# Designing a minibinder against a Chitinophagaceae adhesin domain protein

The target is a cleaved adhesin domain-containing protein from a Chitinophagaceae bacterium.

Target sequence: MQKYMLLYFFLIVSTYCSAQGKYAGTKKGLIGTTYLDSKNIPGLEGWEFQSGSVISPLDDPEMIIADVFRGGSTWICFFSIKEDTALDSQRIIDVLEVKNVMKGWQLYTTSCRHNRVENVEIIALVKWSPTQEFLKPAKQAWRFNRDKRRFEIISVKGVYCINEGLD

Starting minibinder: MRRVETLEELERRIEEAAERDAIETFRVKIVPGLEARELKRYVLKAFEGGPALVQVLKFEVLPDSDDILLVLRIRKRRER

Predicted structure:
């Protein structure tokens, strides 16, 4: 009986919230949660997965992952610690939410540079192109501060990303 | 970088790369209905316990094609 009441409650909440862009939670509500399959993160139902990447040094025992999702014009990036490699389980450390992203722009990870120096901790909002090797200028940029375990805004000056999918 | 059009070709390319201890980038043509995370799981499962160690460094849905960009660290498994 109680499981049906909880299911009914979840269905009602989903019906009231628009399926697209329905992330209505706060950063506080997500930080510290653990996920295995990012499609099953509560509050992200119907969001489109965009990318996942390792943003820590290779072979670092503390593996940090950036997972990026899109809901309509809103983009969200989780920085998470890998908890169990066998289960592919992650725990969210911080959340970056970028609203009102224009069509054709993307929140890019891991292939971004600042003044020609690649830095896997840089996240940048760039206009994507099927033909450009360098995605510039960045409209907004951030860096994950590993010591403080949080995203920090940085200057867009000198920030660009490499189009890794270009042939 | 040319598209990898079948999972069989992807597996072959990964096995070849294992001899070089390499970071390789693949553009994988997605089969309709197969999502990026399913491809990630497929790759990890296909090489579980085999001669190659495969670490997924990045997987990304490309905007105009829905192809998957897959960046792998591929090494030869060492036995004890």
């Amino acid at each position: 009986m109680q499981k049906y009441m909880l299911l009914y409650f979840f269905l009602i909440v989903s019906t009231y919230c628009s399926a697209q862009g329905k992330y209505a939670g706060t950063k506080k509500g997500l930080i510290g949660t653990t996920y295995l399959d990012s499609k099953n993160i509560p509050g992200l139902e119907g969001w489109e997965f965009q990318s996942g990447s390792v943003i820590s040094p290779l072979d670092d025992p503390e593996m940090i992952i950036a997972d990026v999702f899109r809901g309509g014009s809103t983009w969200i990036c989780f920085f998470s610690i890998k908890e169990d490699t066998a289960l592919d389980s992650q725990r969210i450390i911080d959340v970056l939410e970028v609203k009102n992203v224009m069509k054709g722009w993307q929140l890019y990870t891991t292939s971004c540079r600042h003044n020609r120096v690649e830095n896997v901790e840089i996240i940048a909002l760039v206009k994507w192109s099927p033909t450009q090797e360098f995605l510039k200028p960045a409209k907004q940029a951030w860096r994950f501060n590993r010591d403080k375990r949080r995203f920090e805004i940085i200057s867009v000056k000198g920030v660009y990303c490499i189009n890794e999918g270009l042939d | 970088m040319r598209r990898v059009e079948t999972l069989e070709e992807l597996e072959r390319r990964i096995e070849e790369a294992a001899e070089r201890d390499a970071i390789e980038t693949f553009r994988v043509k997605i089969v309709p209905g197969l999502e990026a995370r399913e491809l990630k799981r497929y790759v990890l499962k296909a090489f579980e316990g085999g001669p190659a160690l495969v670490q997924v460094l990045k997987f990304e849905v490309l905007p105009d094609s829905d192809d998957i960009l897959l960046v792998l660290r591929i090494r030869k498994r060492r036995e004890r």

All structures here were computed, and the effect of each mutation was inferred from the predicted interface rather than measured.

## Around the target's C-terminal loop

The first design combined R27V, R41M and K58R, and it ranked worse than the starting binder. In the binder's first strand, R27 had hydrogen-bonded to the backbone of target G165, and valine made no lasting contact. Position 41, in the second helix, only grazed the target with either side chain. In the second strand, R58 kept the lysine's hydrogen bonds to target T109 and T110 and its salt bridge to E164, but no longer lay against S53. Binder R73 also lost its salt bridge to target D59. The missing bond to G165 is a plausible cause, though the mutations were not separated.

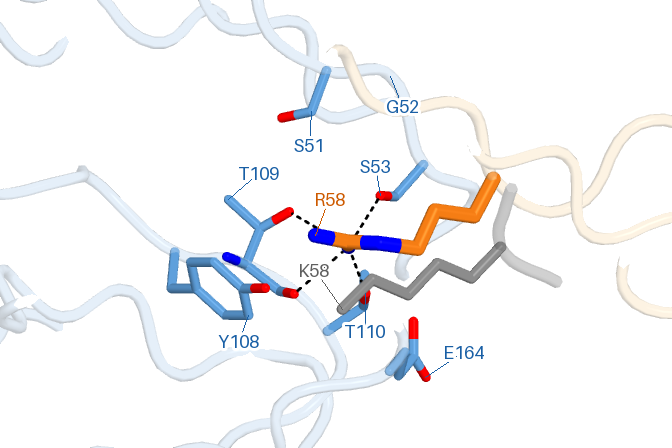
K58R near target S53, T109, T110 and E164, with the old side chain in gray, the new one in orange and target residues in blue. These views use one predicted model apiece and draw its polar contacts as dashes; a bond that most other predictions lack is treated as absent in the text.

M1P, at the binder's N-terminus, gave a predicted gain. Proline rested against target G165 just as methionine had, while a salt bridge appeared elsewhere between binder K40 and target D37. Proline restricts its own backbone, so it may have steadied the end of the chain. This design became the current lead.

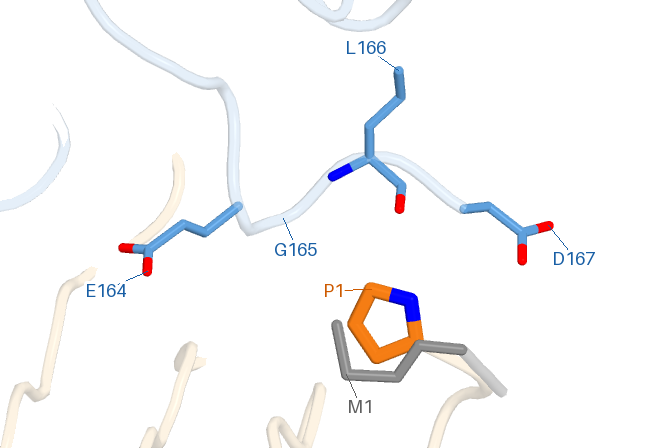
M1P beside target E164, G165, L166 and D167.

## The paired strands and their surroundings

With R73L, predicted affinity stayed about level. In the binder's third strand, arginine had touched target L58 and formed a salt bridge with D59. Leucine kept only the nonpolar contact, and the bridge from binder K40 to target D37 also disappeared. Neither charge pair seemed essential, but the lead kept R73.

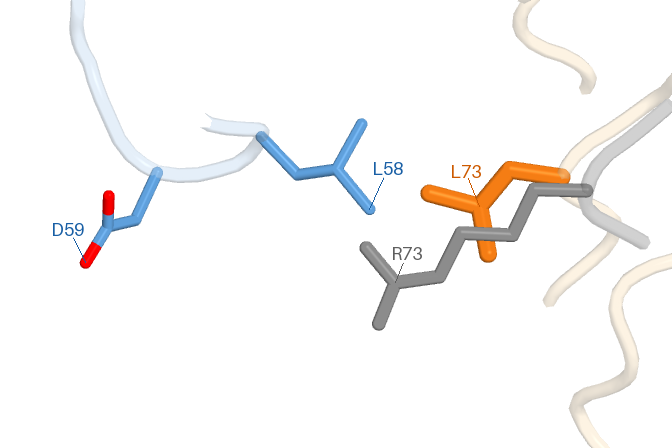
R73L next to target L58 and D59.

E60Y also left the ranking essentially unchanged and was not kept. Binder E60, in the second strand, had lain against target S51 and Y108 and hydrogen-bonded to Y108, with its negative charge close to that of E164. Tyrosine replaced that potential repulsion with a hydrogen bond and stayed bonded to Y108, though it no longer nestled against that residue. Binder R41 also gained a salt bridge to target D37. The gains and losses may have canceled.

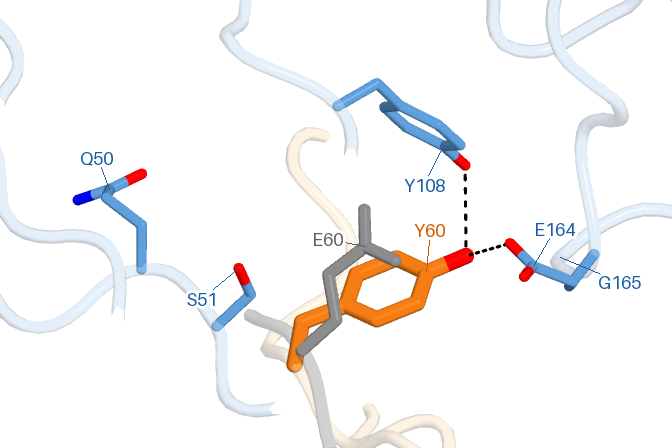
E60Y among target S51, Y108 and E164.

Pairing R37L with F59E made no real difference to computed binding, so the lead stood. In the second helix, leucine gave up the arginine's hydrogen bond to the backbone of target D37, but still touched F49 and reached S38 and K39. At binder position 59, glutamate retained both the contact with target F49 and the backbone hydrogen bond to G52. Strands pair through main-chain atoms, which may explain how such a different side chain was tolerated.

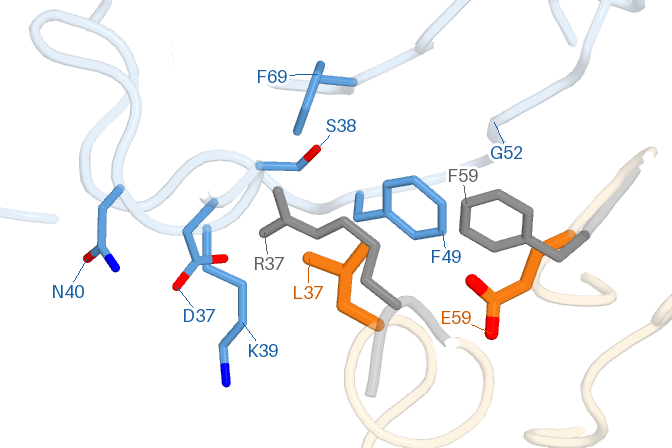
R37L and F59E with target D37, S38, K39, F49 and G52.

The combination of A36I, K58L and F59L was computed to be unfavorable. Isoleucine in the second helix touched target F49 as alanine had, and binder L59 kept its contact with F49 and its backbone bond to G52. The clearest change was at binder position 58, where leucine still met target S53 but lost the hydrogen bond to T109 and the salt bridge to E164. A nonpolar side chain probably suits that polar pocket poorly, although the other mutations may have contributed.

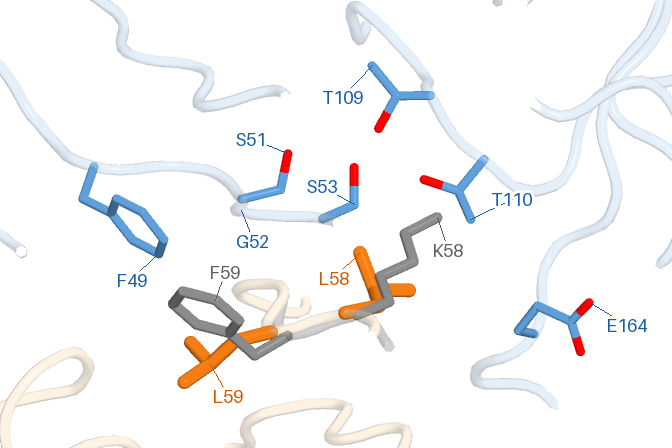
K58L and F59L near target F49, G52, S53, T109 and E164.

## Both flanks of the strand pair

R41Y, V61D and L69K together produced a large predicted loss. The variant could not be placed reliably on the target, so only the old contacts offer clues. Binder R41 had hydrogen-bonded to the backbone of target D37 and touched S38, V61 had paired with the backbone of Q50, and L69, in the third strand, had rested against E164 and G165. Putting charges in place of hydrophobic strand residues could have disturbed the binder's fold or its fit.

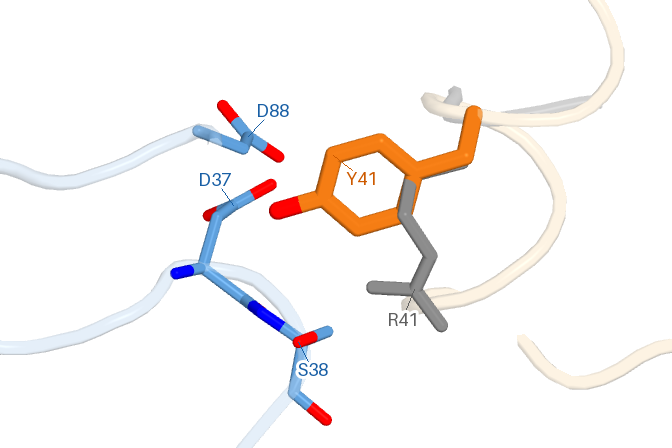
R41Y near target D37, S38 and D88, with the variant laid onto the earlier design's pose.

R27Y alone sent computed binding sharply down. Arginine's hydrogen bond to the backbone of target G165 gave way to a tyrosine bond to the backbone of L166 and a contact with D167. Binder P1 lost its contact with target G165, and binder R37 lost target F49. New contacts, including binder L44 with target D88, did not compensate. Together with the earlier valine variant, this suggests that a long, flexible, positive side chain suits the target's acidic C-terminal loop.

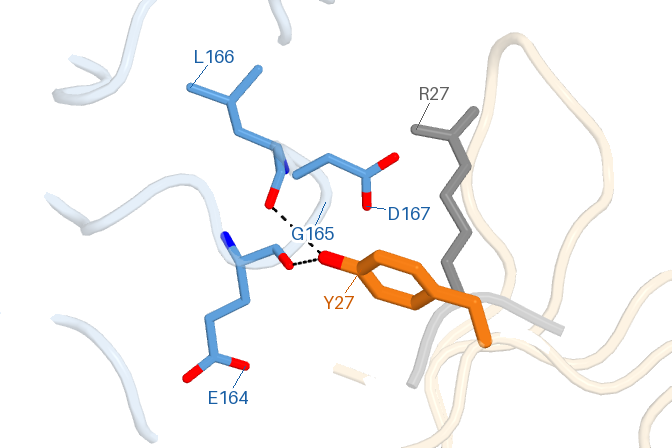
R27Y beside target E164, G165, L166 and D167.

Predicted affinity rose with F59Y and R75K. Tyrosine reproduced the phenylalanine's contacts with target F49 and G52, including the backbone bond, and binder position 75, in the third strand, had no persistent target contact before or after. Binder R41 gained a salt bridge to target D37, while R73 lost its bridge to target D59. The contacts do not clearly explain the gain, and both mutations passed into the current lead.

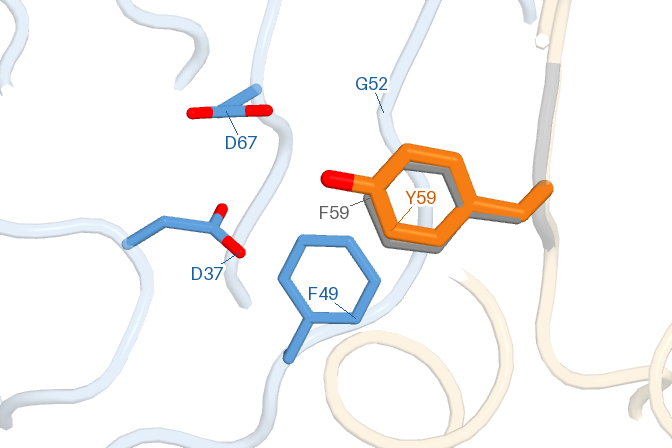
F59Y with target D37, F49, G52 and D67.

A design carrying R41V, L57M and K58E ranked far worse. Valine gave up arginine's hydrogen bond and salt bridge to target D37 and its contact with S38, touching D88 instead. Binder M57 preserved the backbone pairing with target V54 and the contact with L58. Binder E58 hydrogen-bonded to target T110 but lost the bond to T109 and the bridge to E164. Binder P1 also left target G165, and R27 replaced R3 as the partner of target D167. Removing positive charges from beside acidic target residues is a likely explanation.

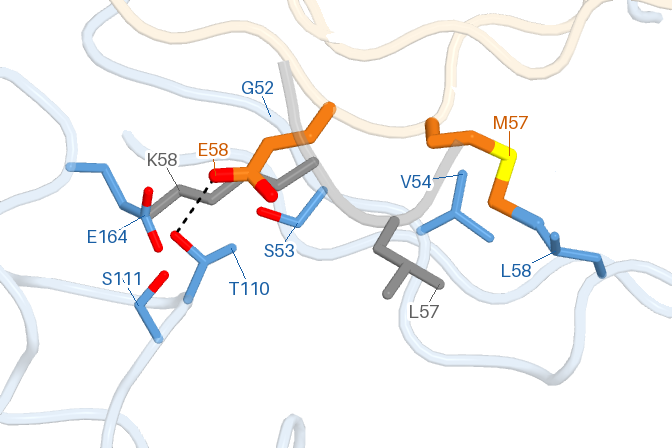
K58E and L57M near target S53, V54, L58, T110 and E164.

## The binder's N-terminus, second helix and strands

R3Q was computed to be roughly neutral and was not carried forward. In the binder's N-terminal loop, a salt bridge to target D167 became a hydrogen bond to the same residue. An uncharged polar partner was apparently enough at the very end of the target chain.

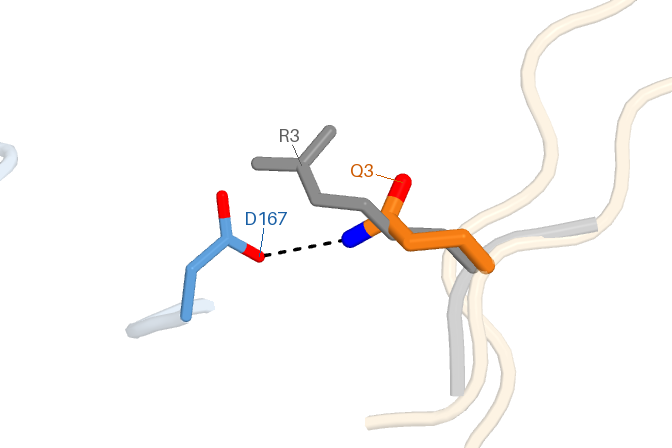
R3Q next to target D167.

R37Y likewise ranked about level with the current lead, which stayed in place. Binder R37 had hydrogen-bonded to the backbone of target D37 and leaned on D37, F49 and F69, whereas tyrosine touched D37 and K39. Nearby, binder R41 left target D37 and S38 for a salt bridge with D88. The helix seemed able to trade one set of contacts for another at little cost.

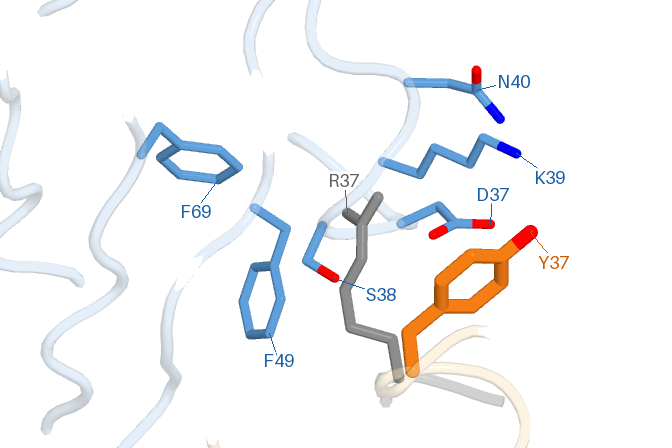
R37Y among target D37, K39, F49 and F69.

Reverting with P1M and Y59F brought a large predicted loss. Proline had sat against target G165 and L166, but methionine only brushed that loop. Phenylalanine kept the contact with target F49 and the backbone bond to G52, though it no longer lay against G52. Binder R3 lost its bridge to target D167, and binder R37 and K40 lost their polar links to target D37. The result fits the earlier benefit of proline, but either reversion could have contributed.

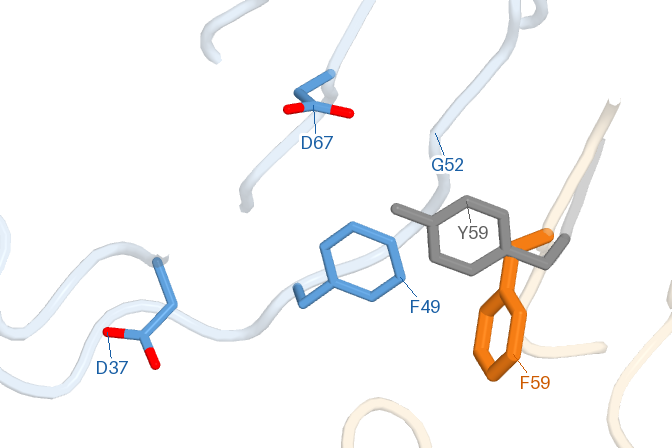
Y59F with target D37, F49, G52 and D67.

Computed binding went up with T25R, E35D and Y59T. In the binder's first strand, T25 had hardly reached target E164, whereas arginine lay against it and formed a salt bridge. Binder loop position 35 made no stable target contact with either side chain. Threonine, which favors strands, kept position 59's contact with target F49 and its backbone bond to G52. Binder R3 lost its bridge to target D167, but like charges also separated: binder K40 from target K82, and binder E60 from target E164. The new salt bridge is an attractive explanation, though it was not tested alone. All three mutations joined the current lead.

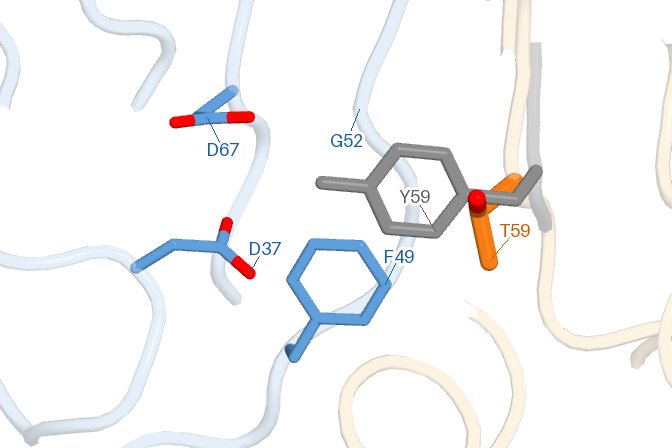
Y59T with target D37, F49, G52 and D67.

Predicted affinity fell when P1M and T59Y were introduced together. Methionine extended proline's contact with target G165 to L166 and D167. Tyrosine kept threonine's interactions, lay against target G52 and added a hydrogen bond to target D37. The contacts do not account for this loss, though it again fits a preference for proline at the binder's N-terminus. The lead kept P1 and T59.

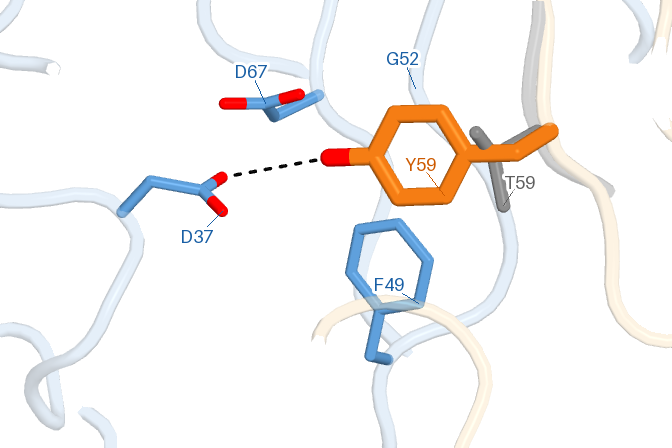
T59Y with target D37, F49, G52 and D67.

## What this target wants from a binder

The best design carried M1P, T25R, E35D, F59T and R75K. It ranked far better than the start, and its interface was predicted with confidence.

Final minibinder: PRRVETLEELERRIEEAAERDAIERFRVKIVPGLDARELKRYVLKAFEGGPALVQVLKTEVLPDSDDILLVLRIKKRRER

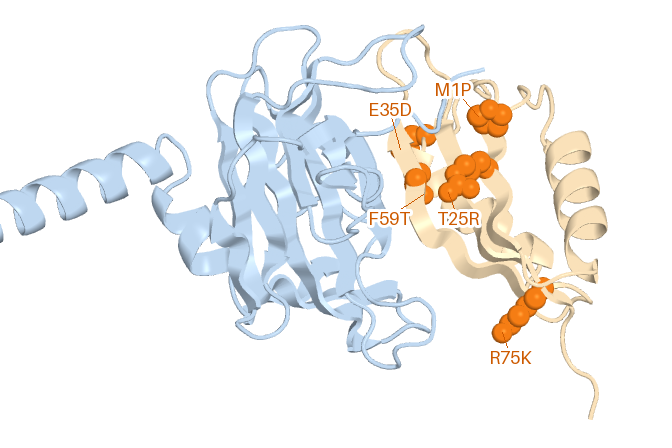
The final complex, with the target in pale blue, the binder in pale orange and the side chains that differ from the start as orange spheres.

The predictions favor a strand that pairs with the target's own, with binder L57, T59 and V61 bonding through their backbones to target V54, G52 and Q50. Position 59 accepted aromatic, small polar and acidic side chains. Beside it, position 60 reached target Y108 as either glutamate or tyrosine. Binder P63 and D64 met target W128, but were never varied.

Around target E164 and G165, the predictions favor positive side chains: arginine at binder position 27, lysine at 58 and probably arginine at 25. Proline was preferred to methionine at position 1, and L69 supplied a nonpolar contact. On the other flank, binder A36 and R37 covered target F49, while K40 and R41 formed salt bridges with target D37. Binder positions 3, 37 and 73 each gave up arginine with little predicted effect.

The clearest thing to avoid is tyrosine at binder position 27. Every design that replaced K58 or R41 also ranked worse, as did the one that put charges at V61 and L69. Those mutations always came in combinations, so the predictions argue against them less firmly.